Engineer: The target is a YkuS family protein from Petroclostridium, possibly one domain of it, with the sequence MGKKIAIEPALTPVKDFLNEKGYNVVSLTHGMRKDSTDYKQFDAIVVTGMSDDFAGMEDTKTDAVVIDASGLTPAQVENEIRTRTK
The starting design, a 91-residue minibinder, is SDEELRELERELNELYERYRDYLSERERREYRRLMENLRRNPHYIGQLMILFRRLRRRLEARGVPIPPHDRRVFERALRVHRRIQREARRQ

Predicted complex (target, then binder):
Amino acid sequence: MGKKIAIEPALTPVKDFLNEKGYNVVSLTHGMRKDSTDYKQFDAIVVTGMSDDFAGMEDTKTDAVVIDASGLTPAQVENEIRTRTK
Amino acid sequence: SDEELRELERELNELYERYRDYLSERERREYRRLMENLRRNPHYIGQLMILFRRLRRRLEARGVPIPPHDRRVFERALRVHRRIQREARRQ
Repeated sequence: MGKKIAIEPALTPVKDFLNEKGYNVVSLTHGMRKDSTDYKQFDAIVVTGMSDDFAGMEDTKTDAVVIDASGLTPAQVENEIRTRTK
Repeated sequence: SDEELRELERELNELYERYRDYLSERERREYRRLMENLRRNPHYIGQLMILFRRLRRRLEARGVPIPPHDRRVFERALRVHRRIQREARRQ
């Protein structure tokens, strides 16, 4: 696959699944600010929805692919990535 | 509840039909896919909320007024989404 995915650090099962499938998974950190410039390098951004730490991701000004992983299996998250990215 | 989710689906579809001209063809296909998935797993409401938030931002940027009824639908969907997220965290 080779796509670059930013993901909330707490989503360990999803990180492990995507790494095993060959995705390049990078954990979101405080240094990756909420502004849109840091996120253009990623094919998708995976979050848990309305968490305070990443509350702006869903409402970003960019066309970034944002996926809410809440309640989805790792396979369902991957399917969203494949369906919504190039 | 199932009844609450079904009512929300109807209201979201009304919003979609009212404002679909402001969505791209890709976004319209994504909406239909997400509505189908929502029936199997209510957590797909999260993806729908992302789509509707982008729609709302687009309407605001173009100066399209959002009547109180439509605003209440957006707000109710947020409440349902938060409840579903809380339930998922208990796992």
Structures and outcomes here are all computed, not measured: each verdict on binding is a prediction that rests on scoring a modelled interface. The starting design is the first incumbent. What does the variant p.Arg53Met/p.Arg54Gln do, with both mutations on the binder's helix 3?

Analyst: It is a poorer predicted binder than the starting design, which stays the incumbent. Two positive charges go, one replaced by a greasy side chain and one by a neutral polar one. Neither design is modelled in a reliable position on the target, so the contacts can't explain the drop.

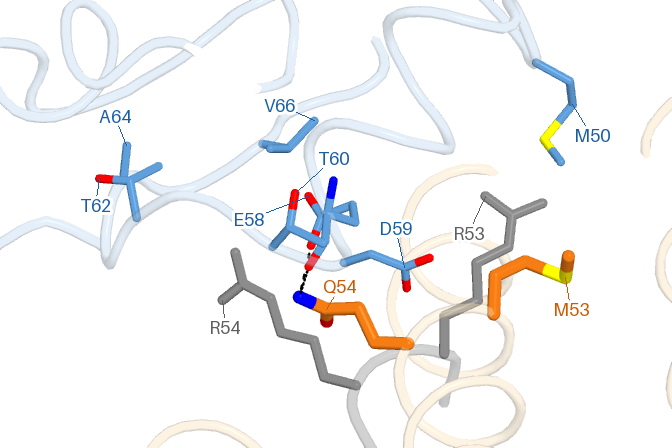
Close-up of p.Arg53Met/p.Arg54Gln, old side chains gray, new ones orange, and target residues including Met50, Glu58, Thr62 and Val66 blue. Each close-up shows one of several predicted models, with close polar atoms joined by dashes; the description keeps to bonds found in a majority of the models.

Engineer: Next, p.Arg26Glu/p.Gln47Asn on the starting design. The first reverses a charge on helix 2; the second shortens a polar side chain on helix 3.

Analyst: This variant is predicted to weaken binding, and the incumbent is unchanged. Again there is no dependable placement before or after, so the model can't say which target residues either position meets, or which mutation matters more.

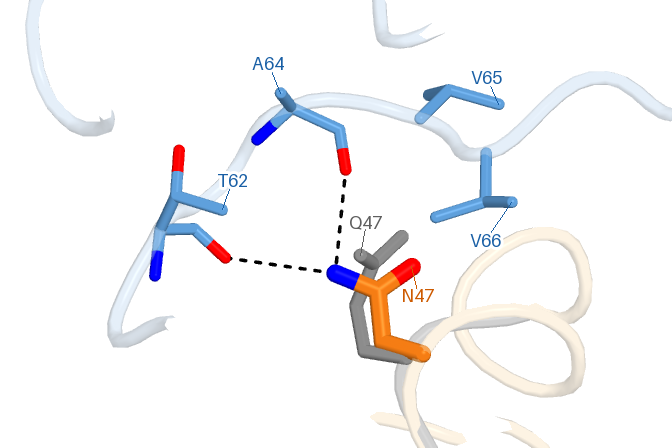
Close-up of p.Gln47Asn, with the old binder laid onto the new pose and target residues Thr62, Ala64, Val65 and Val66 drawn.

Engineer: What about p.Glu30Arg/p.Arg33Lys, both on helix 2? One swaps negative for positive, while the other keeps its positive charge.

Analyst: The predicted effect is negative, so the starting design remains the incumbent. Without a trustworthy pose on either side of the change, the contacts leave the result unexplained.

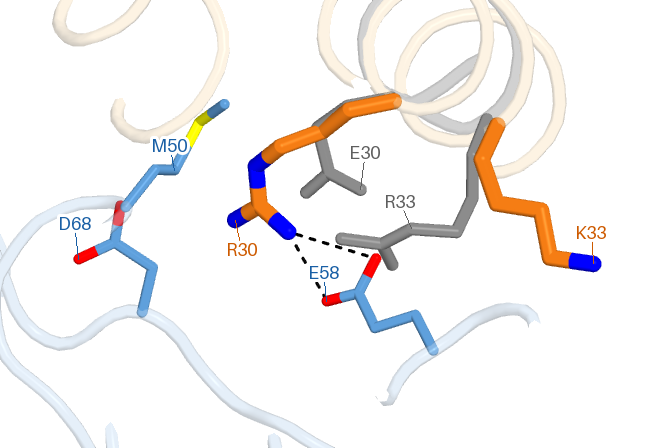
Close-up of p.Glu30Arg/p.Arg33Lys, with the old binder laid onto the new pose and target residues Met50, Glu58 and Asp68 drawn.

Engineer: Now a broader variant of the same incumbent: p.Glu30Phe/p.Tyr44Val/p.Arg53Lys/p.Gln85Thr, spread over helices 2, 3 and 4.

Analyst: It is a poorer predicted binder and isn't carried forward. It trades a charge for an aromatic ring at 30, loses a ring at 44, keeps the charge at 53 and shortens a polar side chain at 85. No contact is modelled reliably enough to apportion the loss among the four.

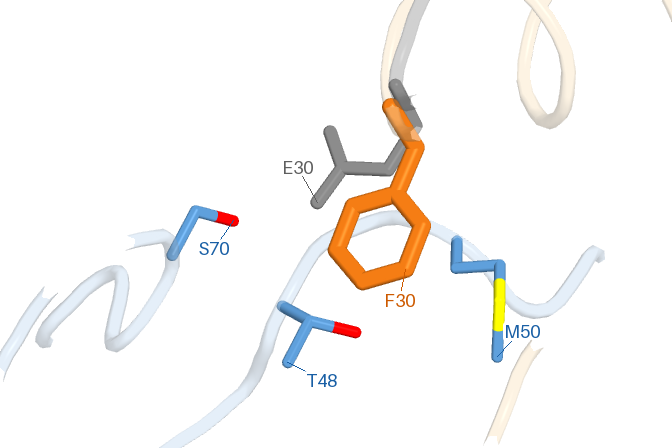
Close-up of p.Glu30Phe, with the old binder laid onto the new pose and target residues Thr48, Met50 and Ser70 drawn.

Engineer: Then a single mutation on the starting design: p.Glu27Gln, on helix 2. It removes a negative charge at almost constant size.

Analyst: The predicted effect is neutral, and the incumbent stays. With no reliable pose, there is no sign of what residue 27 does at the interface.

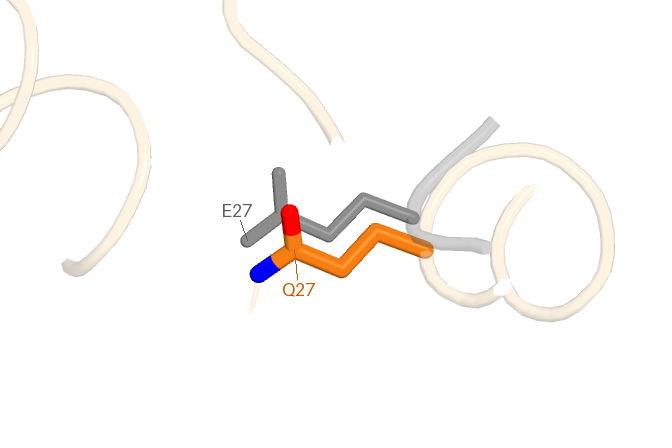
Close-up of p.Glu27Gln, with no target residue close enough to be drawn.

Engineer: And p.Arg33Gln/p.His81Ile, on helices 2 and 4?

Analyst: That variant is predicted to diminish binding, leaving the starting design as incumbent. A positive charge and a polar ring are both lost, but the models don't place either residue's partners with confidence, so the cause stays open.

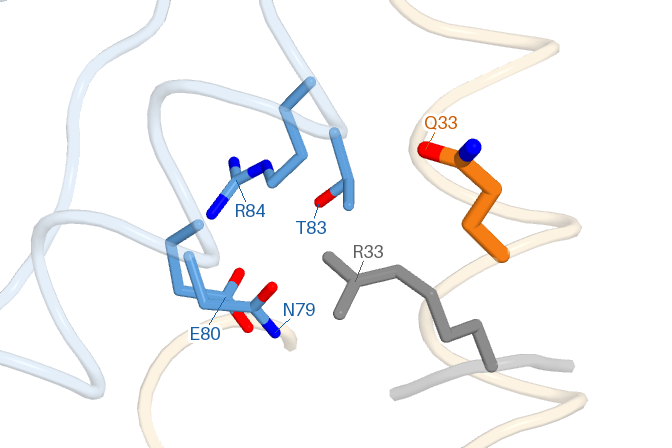
Close-up of p.Arg33Gln, with target residues Asn79, Glu80, Thr83 and Arg84 drawn.

Engineer: Let's combine p.Glu27Gln/p.Leu34Phe/p.Arg40Glu/p.Arg54Gln on the starting design. Three sit on helix 2 and the fourth on helix 3.

Analyst: It is a far better predicted binder and becomes the incumbent, with all four mutations kept. The model now has a confident pose. Phe34 lies against the target's Arg84, and Gln54 makes slight contact with Glu58 and Val66, while Gln27 and Glu40 have no lasting contact. An aromatic ring suits an arginine side chain, which may help, but the four aren't separated. Only p.Glu27Gln was tried alone, with no predicted change.

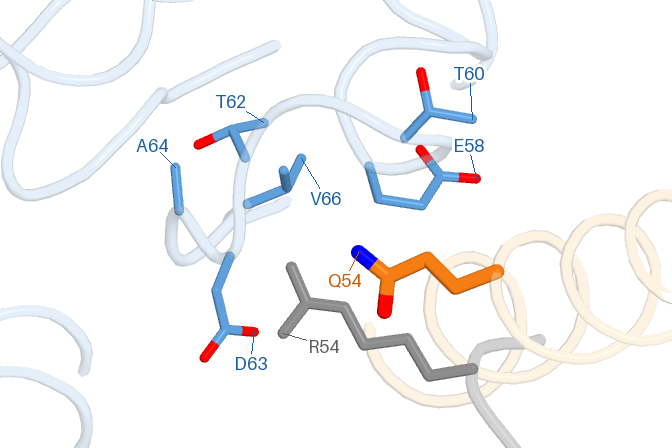
Close-up of p.Arg54Gln, with target residues including Glu58, Thr62, Asp63 and Val66 drawn.

Engineer: From that incumbent, p.Ile50Trp/p.Gln85Leu enlarges a greasy residue on helix 3 and makes a polar one on helix 4 greasy.

Analyst: The variant is a poorer predicted binder, so the incumbent holds. Ile50 rests on the target's Val66 and Asp68; Trp50 keeps both and adds Val47. Gln85 used its side chain to hydrogen-bond to the backbone of Thr48, and Leu85 can't, though it still packs against Gly49 and gains Met50. That lost hydrogen bond may be part of the cost, but the mutations came together.

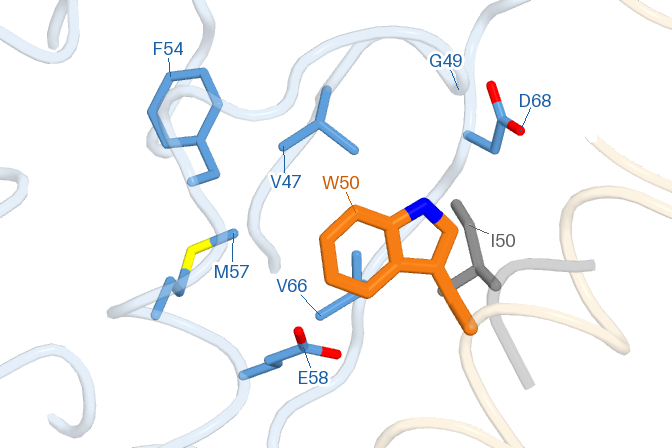
Close-up of p.Ile50Trp, with target residues including Val47, Gly49, Val66 and Asp68 drawn.

Engineer: What if position 50 becomes charged instead, with p.Ile50Arg alone?

Analyst: It is predicted to weaken binding greatly, and the incumbent stays. Ile50's packing on Val66 and Asp68 is gone, along with any confident pose. The likely reason is that a long, charged side chain is a poor replacement for a greasy one against Val66.

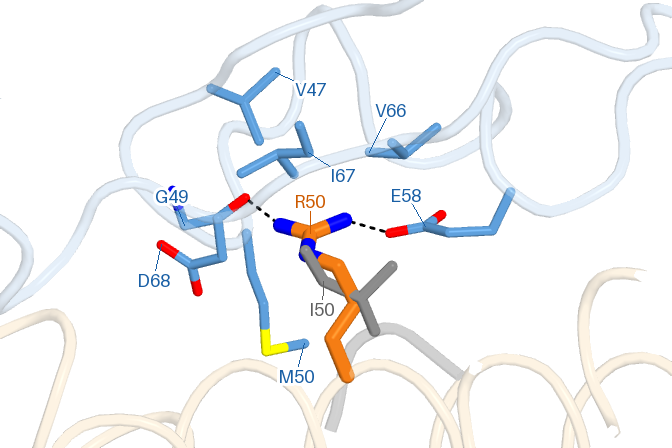
Close-up of p.Ile50Arg, with target residues including Met50, Val66, Ile67 and Asp68 drawn.

Engineer: Next, p.Glu30Asp/p.Gln54Val. Residue 30 keeps its charge on a shorter side chain, and residue 54 loses its polarity.

Analyst: The predicted effect is negative, and the incumbent is retained. Asp30 keeps both the packing and the salt bridge that Glu30 has with the target's Arg84. Val54 packs on Glu58 but no longer reaches Val66, and elsewhere the binder's Gln47 loses a hydrogen bond to Arg84. A greasy valine may be a poor match for charged Glu58, though this pair of mutations can't prove it.

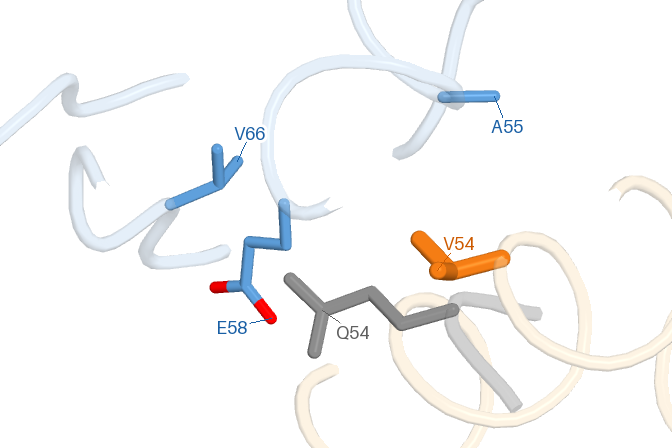
Close-up of p.Gln54Val, with target residues Ala55, Glu58 and Val66 drawn.

Engineer: Now p.Arg53Met/p.Ala61Trp, both on helix 3. The first was also in the opening variant, beside p.Arg54Gln.

Analyst: This time the variant is a better predicted binder, and both mutations enter the incumbent. Met53 still packs on the target's Met50 but gives up Ala55. Ala61 had no steady contact, whereas Trp61 covers Glu58 and Asp59, and Gln54 now also packs on Thr62. The large new tryptophan surface is a plausible source of the gain, but the pair was not split.

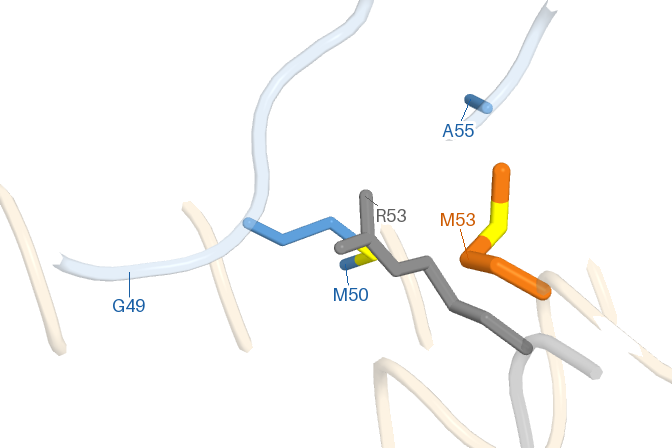
Close-up of p.Arg53Met, with target residues Gly49, Met50 and Ala55 drawn.

Engineer: On that new incumbent, p.Gly46Asn gives helix 3 a side chain where it had none.

Analyst: It is predicted to boost binding, and becomes the incumbent. Gly46 only grazed the target's Asp68; Asn46 packs against it. As this is the sole mutation, the predicted gain is its own, probably because a small, polar, uncharged side chain can sit comfortably beside an acid.

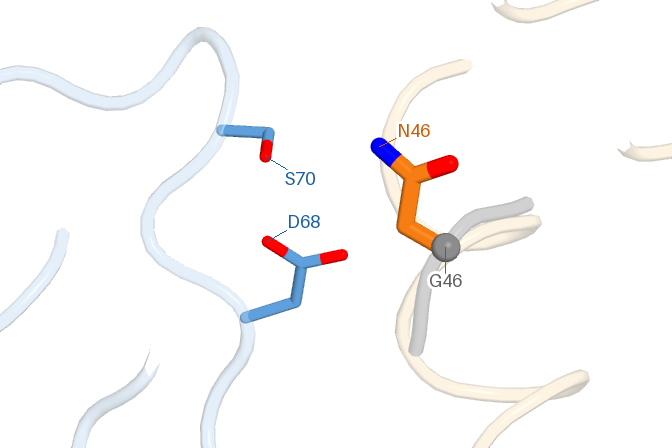
Close-up of p.Gly46Asn, with target residues Asp68 and Ser70 drawn.

Engineer: How does p.Arg58Glu/p.Arg82Ser fare? It reverses one charge on helix 3 and removes another on helix 4.

Analyst: The variant is predicted to diminish binding, so the incumbent stays. Arg58 has a salt bridge with the target's Asp63, plus hydrogen bonds and packing at Thr62; Glu58 keeps only a side-chain hydrogen bond and packing at Thr62. Arg82's salt bridge with Asp52 disappears with serine. New hydrogen bonds from Asn46 and Gln47 don't make up for it. Losing positive charge opposite two acids is the likely reason.

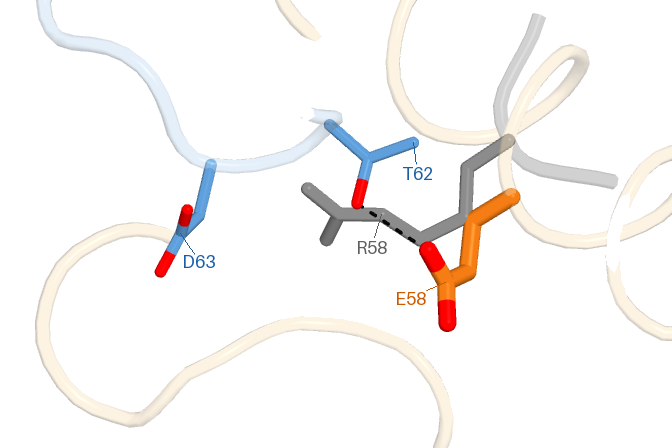
Close-up of p.Arg58Glu, with target residues Thr62 and Asp63 drawn.

Engineer: And p.Glu30Lys/p.Arg33Glu/p.Phe34Tyr/p.Arg58Val, still against the p.Gly46Asn incumbent?

Analyst: It is a far poorer predicted binder, and the incumbent is untouched. Before the change, Glu30 pairs with the target's Arg84, Arg33 with Glu80, and Arg58 with Asp63, while Phe34 packs on Arg84. Afterwards no confident pose remains. Lys30 and Glu33 would each set like charge against a former partner, which probably hurts, but the four effects can't be told apart.

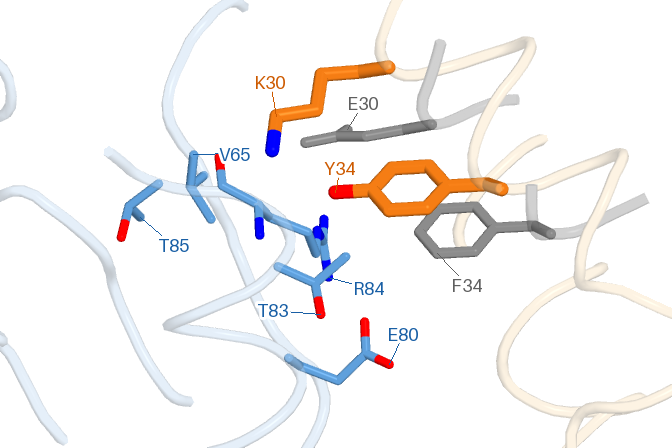
Close-up of p.Glu30Lys/p.Phe34Tyr, with the variant laid onto the earlier design's pose and target residues including Val65, Glu80 and Arg84 drawn.

Engineer: Next is p.Arg33Asn/p.His43Phe, on helices 2 and 3.

Analyst: Predicted binding falls sharply, and the incumbent stays. Phe43 keeps His43's packing on the target's Leu72 and adds Glu80. Asn33, however, has no lasting contact, where Arg33 had a salt bridge with Glu80 and packed on Thr83. The missing charge pair is the likelier culprit, although neither mutation was tested alone.

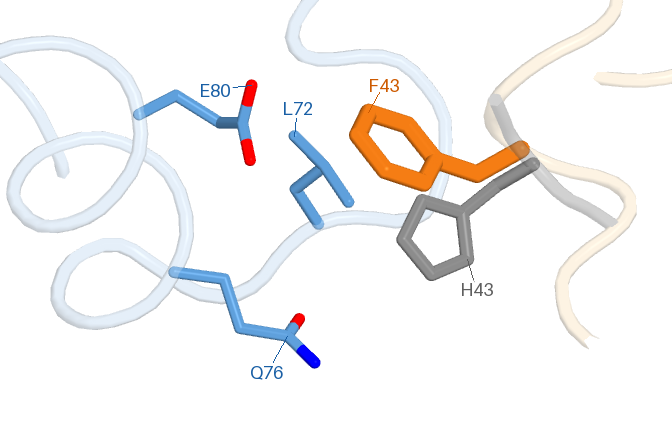
Close-up of p.His43Phe, with target residues Leu72, Gln76 and Glu80 drawn.

Engineer: What about p.Arg26Tyr by itself, on helix 2?

Analyst: The predicted effect is strongly negative, and the variant is dropped. Arg26 forms a salt bridge with the target's Asp63, hydrogen-bonds to its backbone and packs on Val65. With Tyr26 the confident pose is lost. Tyrosine has no positive charge to offer Asp63, which probably explains much of it.

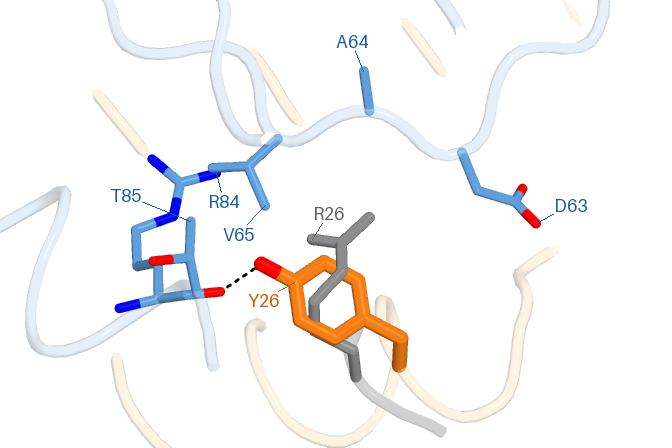
Close-up of p.Arg26Tyr, with target residues including Asp63, Val65 and Arg84 drawn.

Engineer: Which design stands at the end?

Analyst: The p.Gly46Asn incumbent, a far better predicted binder than the starting design. It carries p.Glu27Gln/p.Leu34Phe/p.Arg40Glu/p.Gly46Asn/p.Arg53Met/p.Arg54Gln/p.Ala61Trp, and its sequence is SDEELRELERELNELYERYRDYLSERQRREYRRFMENLRENPHYINQLMILFMQLRRRLEWRGVPIPPHDRRVFERALRVHRRIQREARRQ

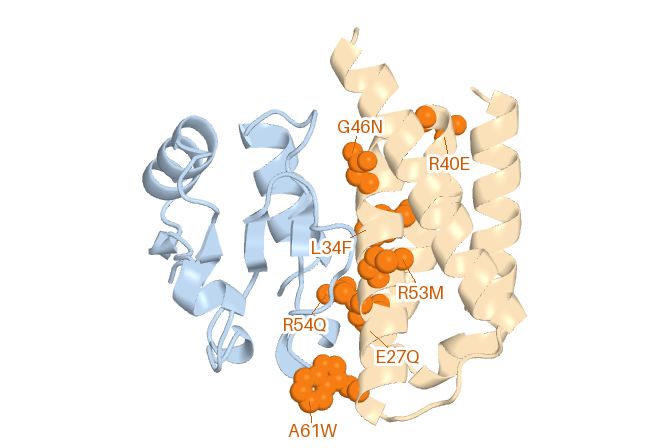
The whole final complex, target pale blue and binder pale orange, with the side chains that differ from the start as orange spheres.

Engineer: So what does this target want from a binder?

Analyst: The predictions favor charges matched to the target's own. Arginines suit binder positions 26 and 58, facing Asp63, position 33, facing Glu80, and position 82, facing Asp52. The case is clearest at 26, where tyrosine alone cost the pose; the losses at 33, 58 and 82 always came with other mutations. Position 30 wants an acid for Arg84. Aspartate kept that salt bridge, so its variant's decline may lie elsewhere.

Between the charges, position 50 favors a greasy side chain of moderate size against Val66. Arginine there was heavily penalized on its own, while tryptophan was poorer only in company. Aromatic rings look useful at 34, over Arg84, and at 61, over Glu58 and Asp59, though each arrived with other changes. Asparagine at 46, beside Asp68, is the one gain pinned to a single mutation. Glutamine at 54 seems preferable to valine, with the same caution about company.

The things to avoid, then, are reversing or removing the charges that face Asp63, Glu80 and Arg84, and putting a charge at position 50.